Redesigning a helical minibinder for a bacterial tetraphosphatase

A loop tyrosine stood out in this site on asymmetrical bis(5'-nucleosyl)-tetraphosphatase, a bacterial enzyme, its broad ring lying among many charged side chains. The binder was a 64-residue minibinder with two helices. All structures and binding changes described here were predicted by a computational model, and none was measured.

Target: MKVKTLSAGVIVVRRENGEWRYLLLRAYNYWDFPKGIVEPGEDPLQAAIREVKEETGIEDLVFRWGYDYRETPPYGKGKVARYYVAETRTRKVILPVSPELGRPEHDEYRWVSYEEARRLLSPRVVPILDWAHRLITGALKAPPPTTAPQNGDGRSNGSH

Starting binder: QSADEELEDLVDDAQQMFKLMRRRLERLAARNDSEELRRLMRRFQQIAQRLHRFLRMLVRRVQQ

Predicted structure:
């Protein structure tokens, strides 16, 4: 299947009382991480950062575990969703009014535990959550970040 | 693919398409600011709002 559309997002985490919390957004009855379509000529990491800012107001992402990513298998009519992982110190999320809708695009946000994120997310995203959890809890070793890639493919070979 | 997975994909497609179209139209308007283009962008907003209301109804009906 040919990939026709790449979306890019960030699994945004924050440390709270010794636990990692994951930022989930709800549109209708569906939960996901912040993400959106990578436009032609746009670097996927920069698209992911832009989408986090636009959808949540978060501007202080720290890519503490590097720029590796995971992608869903192709779904729908050739869609793939790519997710990076980053930490924020921001707790208050702003769901801005979408100009085309005249209301927020997402109905709700939550900072949730790993276990709740696994229950809320769609099945195709759960393996990516599991990868991110292993990464941030130290079950996988991430290289120290030195610079952000501008057009990098940060895919690791550990997604089995 | 289950009916719920298809509905989730449809909702996602619609949201992403309108967001992409908005960005492209805004870039066009920045270079070609005119009353006609502003009118078309308001029409686009109205179409997006109607589709959103339809999708809310559809999701509620399928998931009851």

The tyrosine was the target's Y28, and both binder helices touched it. Helix 1 also ran past the target's R124, K79 and a cluster of glutamates, while helix 2 reached the target loop from P99 to R103. Each mutant was made from the best design so far, the incumbent, and compared with it. Every swap was in the binder.

1. D9→N/N32→G was predicted to match the incumbent, which stayed in place. In helix 1, the neutral N9 traded aspartate's salt bridge with target R124 for a hydrogen bond and no longer rested against target Y75. Binder E8 picked up a salt bridge with R124, perhaps compensating. Position 32, in a loop, had no lasting target contact in either form.

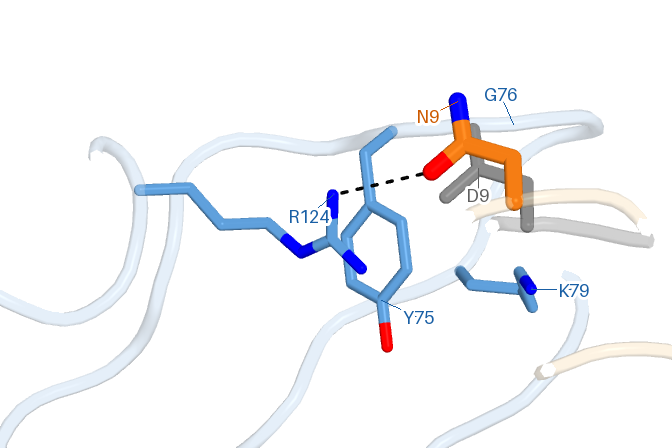
The D9→N swap beside target Y75, G76, K79 and R124, with the old side chain gray, the new one orange and target residues blue. In every panel, a dashed line is a polar contact in that particular model; the description keeps to bonds found in a majority of the models.

2. D12→N/Q15→L/L55→M was computed to be roughly equivalent to the incumbent. Removing the charge at position 12 cost salt bridges with target K35 and K79. L15 gave up a hydrogen bond to the backbone of target E105 but lay against E100, L101 and E105, while M55, in helix 2, lost hold of target Y28. The new packing may have offset these losses.

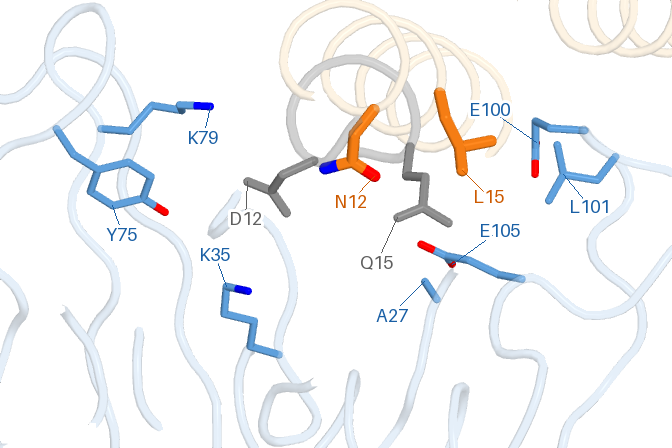
Q15→L and D12→N, with target K35, K79, E100, L101 and E105.

3. D4→G/L55→E/R56→P was predicted to impair binding severely. The model could not place this mutant reliably, so its contacts were unknown. D4 had hydrogen-bonded to target Y30, and both L55 and R56 had lain against target Y28. Glycine and proline tend to destabilize helices, and glutamate is a poor substitute for leucine beside an aromatic ring, so any of the swaps could have been responsible.

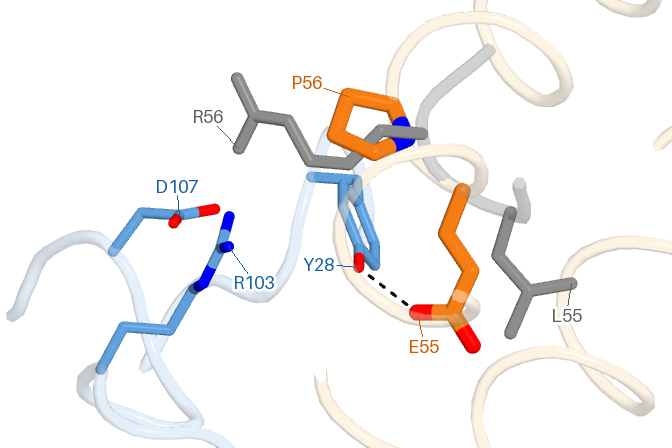
R56→P and L55→E, with target Y28, R103 and D107.

4. With E8→R/L20→A/Q63→K, predicted affinity fell. R8 still lay against target Y30, but the small A20 scarcely reached target E39, which leucine had touched. At the end of helix 2, K63 lost glutamine's hydrogen bonds to target N29 and Y30. The charge reversal at position 8 may also have been unwelcome so near target R124.

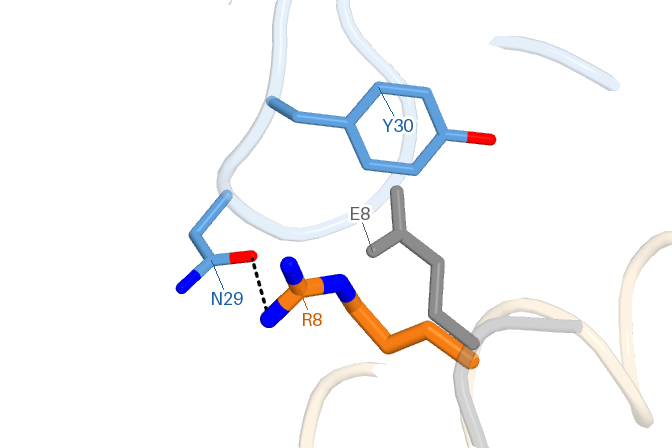
E8→R near target N29 and Y30, with the old binder overlaid on the new pose.

5. D9→S/L20→F seemed, in the model, to matter little for binding. S9 hydrogen-bonded to target K79 but gave up the contacts with Y75 and R124. Binder E8 again took over the salt bridge to R124, and also hydrogen-bonded to target S122. F20 touched target E39 as leucine had. The acid at position 9 thus looked dispensable when a neighbor could stand in.

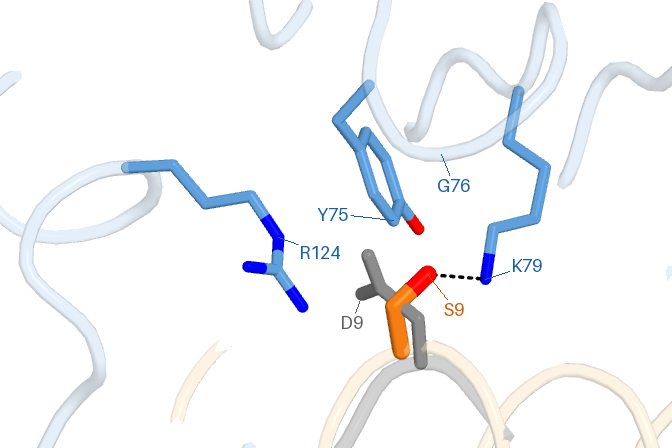
D9→S, with target Y75, G76, K79 and R124.

6. L20→W/R24→I left predicted binding about where it was. The bulky W20 kept no regular contact with target E39, and I24 lost arginine's marginal contact with target P40. Binder K19 stayed against target E105, though without its salt bridge. These two helix 1 positions appeared to contribute little directly.

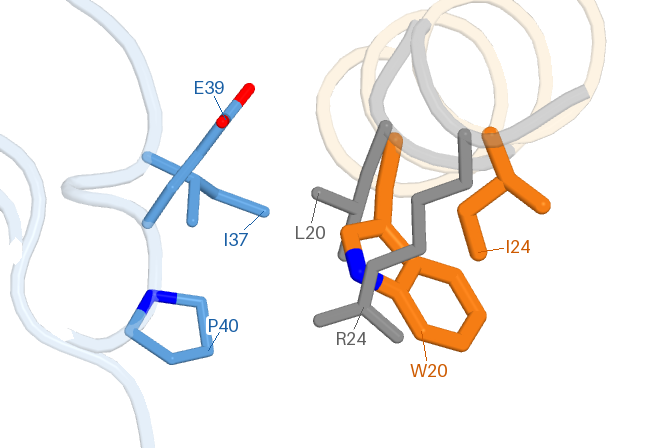
L20→W and R24→I, with target I37, E39 and P40.

7. Q15→L/R56→A stood level with the incumbent in the prediction. L15 replaced the hydrogen bond to the backbone of target E105 with packing against Y28 and E105. A56 still touched target Y28 and removed a positive charge from beside target R103. Both changes looked chemically reasonable, yet together they brought no clear gain, and the starting design remained the incumbent.

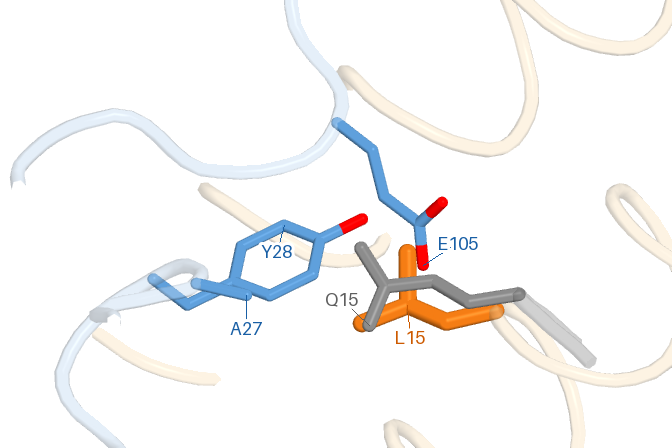
Q15→L, with target A27, Y28 and E105.

8. D12→N/Q16→D was computed to be better and became the incumbent. The pair moved a negative charge one turn along helix 1. N12 exchanged salt bridges with target K35 and K79 for a hydrogen bond to K79. D16 lost glutamine's hydrogen bond to the backbone of target I37, but stayed against that residue and formed its own salt bridge with K79. The lysine may have been better served from position 16, although that swap was never tested alone.

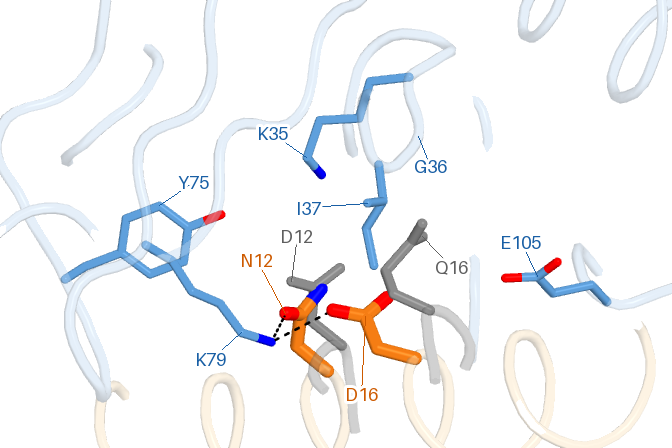
Q16→D and D12→N, with target K35, I37, Y75, K79 and E105.

9. For D4→L/L55→F, the model reported greatly impaired binding. Position 4 made only glancing contact before and after. F55, though larger than leucine, hardly met target Y28. Farther away, binder D9 and D16 lost their salt bridges to target R124 and K79, and D16 came close to the like-charged target E105. A ring that fitted poorly at position 55 might have shifted the whole binder.

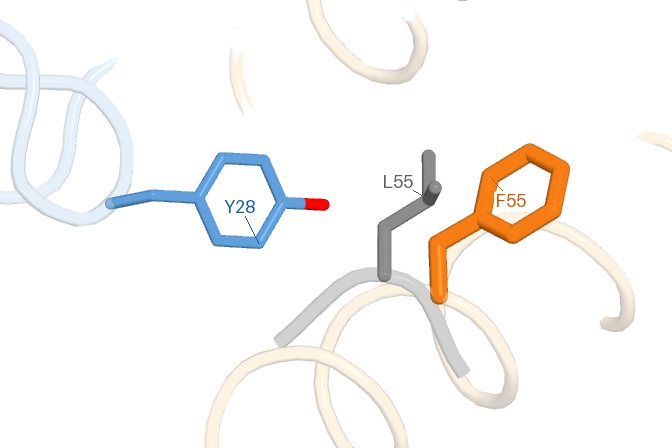
L55→F, with target Y28.

10. With Q15→L/F18→M, predicted affinity rose, and both swaps were carried forward. Glutamine 15 had rested against target Y28 in the incumbent, and leucine touched both Y28 and E105. F18 had only grazed target E100, whereas the flexible M18 settled against target L101, a natural hydrophobic partner. Since L15 had appeared in mutants 2 and 7 without a net gain, the benefit may have depended on M18 or on the inherited N12 and D16.

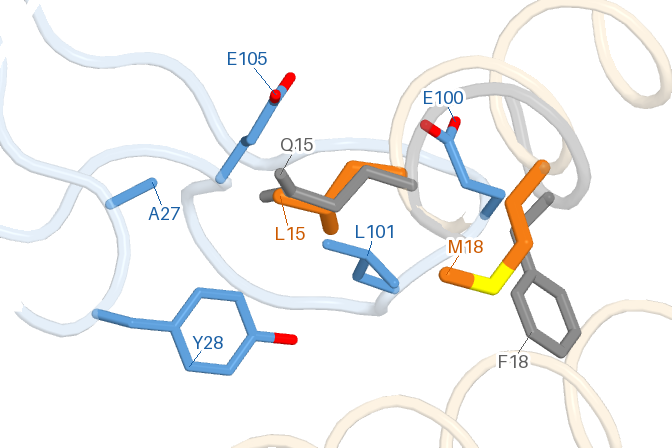
Q15→L and F18→M, with target A27, Y28, E100, L101 and E105.

11. R23→F/Q63→I appeared to hurt predicted binding badly. R23, in helix 1, had formed salt bridges with target E51 and E54 despite the nearby positive charge of target R50. Phenylalanine could not replace them and only brushed target E39. Binder K19 and R27 also lost salt bridges, and I63 gave up the hydrogen bond to target N29. Stripping a positive charge from this acidic patch was the likeliest cause, though position 63 may have contributed.

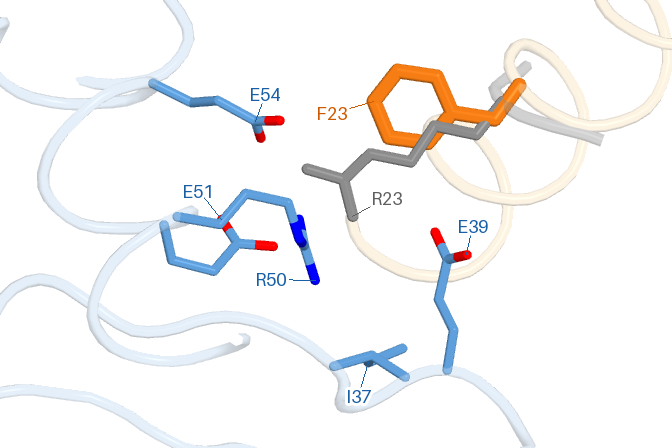
R23→F, with target I37, E39, R50, E51 and E54.

12. D9→N/Q45→Y/L58→V boosted predicted binding and supplied the new incumbent. N9 hydrogen-bonded to target R124 in place of a salt bridge, which binder E5 now provided. In helix 2, Y45 exchanged a hydrogen bond to the backbone of target P99 for packing against P99 and E100. Position 58 stayed clear of the target. Aromatic rings sit well against proline, and N9 had brought no gain in mutant 1, so Y45 was a plausible but unproven source of the improvement.

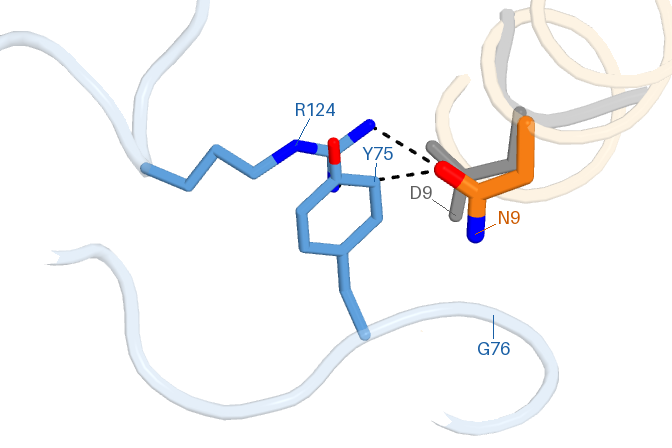
D9→N, with target Y75, G76 and R124.

13. V11→I/L55→M was predicted to underperform the incumbent. V11, in helix 1, had touched both target Y28 and Y30, but the larger isoleucine kept only Y28. M55 still lay against Y28, while binder L15 slipped off target E105. Methionine 55 had been part of an even result in mutant 2, which suggested, without proving, that the extra bulk at position 11 was the problem.

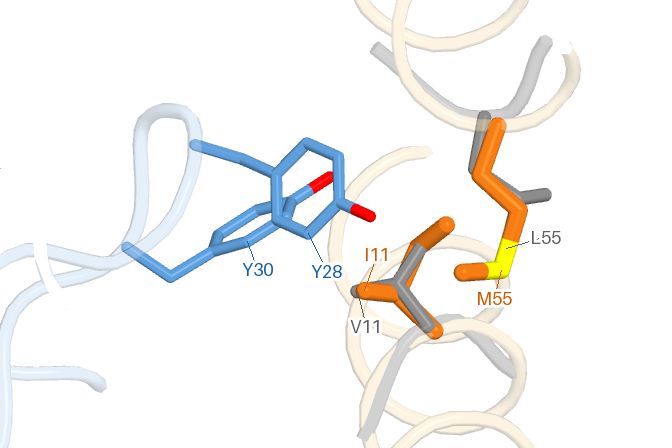
V11→I and L55→M, with target Y28 and Y30.

14. L15→I/V59→A was computed to be far worse than the incumbent. Isoleucine, which branches closer to the backbone than leucine, kept target E105 but lost Y28. In helix 2, the shorter A59 kept target Y28 but lost N29. Both helices thus gave up packing on the same target loop, which probably accounted for the large drop.

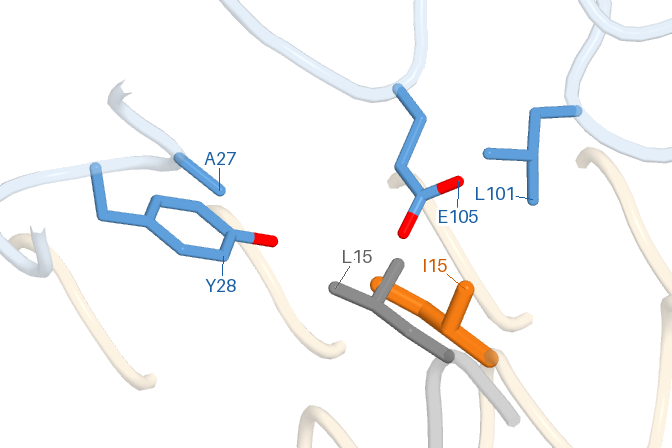
L15→I, with target A27, Y28, L101 and E105.

15. S2→T/E26→Q gave impaired binding in the model. Position 2, in the binder's opening loop, had no lasting target contact, and position 26, in helix 1, only skimmed target P99 before and after. Binder D4 lost its hydrogen bond to target Y30 and binder H52 parted from target R103, but the contacts of the swapped residues did not explain the result.

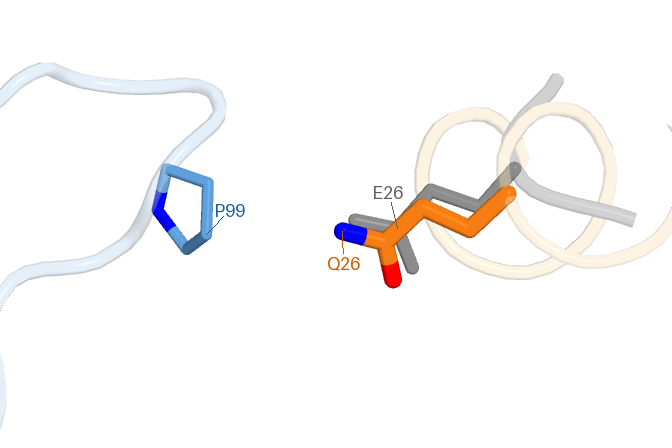
E26→Q, with target P99.

16. With M21→I/L51→V, predicted affinity held about steady, and the incumbent was retained. Neither position, one in each helix, engaged the target before or after. These conservative hydrophobic swaps were apparently accommodated without disturbing the interface.

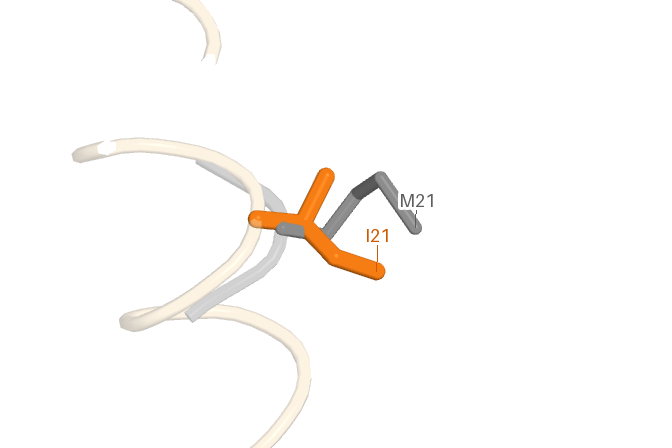
M21→I, with no target residue near enough to be drawn.

17. Y45→R/L55→I seemed to hurt binding, according to the prediction. R45 made only faint contact with target P99 and E100, where tyrosine had lain firmly, so a flexible positive side chain appeared a poor replacement for the ring even beside a glutamate. I55 still touched target Y28, but binder L15 lost target E105. Either swap could have contributed.

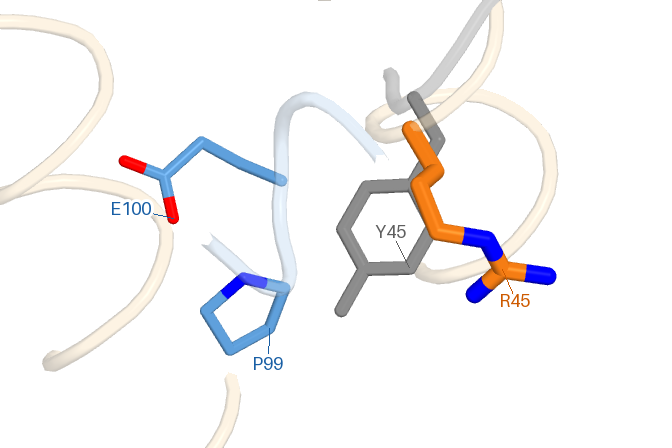
Y45→R, with target P99 and E100.

The best design overall was mutant 12, which carried D9→N/D12→N/Q15→L/Q16→D/F18→M/Q45→Y/L58→V. It was predicted to bind far better than the starting design, with a confidently modelled interface.

Final binder: QSADEELENLVNDALDMMKLMRRRLERLAARNDSEELRRLMRRFYQIAQRLHRFLRMVVRRVQQ

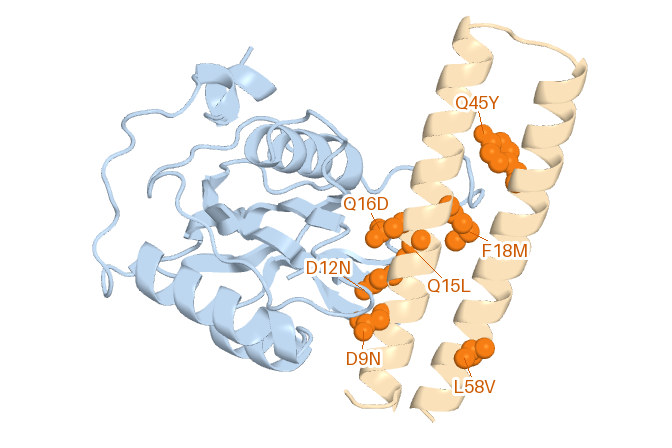
The final complex, with the target pale blue, the binder pale orange and the side chains that differ from the start shown as orange spheres.

The predictions favored close packing around target Y28 and its neighbors N29 and Y30. Binder V11, L15, L55 and V59 supplied moderately sized hydrophobic side chains there, and H52 hydrogen-bonded to Y28. Along the target's P99 to L101 stretch, the favored design offered a flexible hydrophobe at position 18 and an aromatic ring at 45, supported by R22, F44, A48 and Q49.

The predictions also favored complementary charges along helix 1. Binder K19 and R23 faced the target's glutamates E39, E51, E54, E55 and E105. Acids at 13 and 16 paired with target K79, and acids at 5 and 8 with target R124, leaving room for neutral asparagines at 9 and 12.

The changes to avoid, on these predictions, were removing the charge at 23, placing isoleucine at 11 or 15, shrinking 59, putting arginine at 8 or 45, and introducing helix-breaking residues. No mutant that replaced L55 came out ahead, and both that replaced Q63 fell behind. Because swaps were always tested in groups, each of these single-position preferences remained an inference.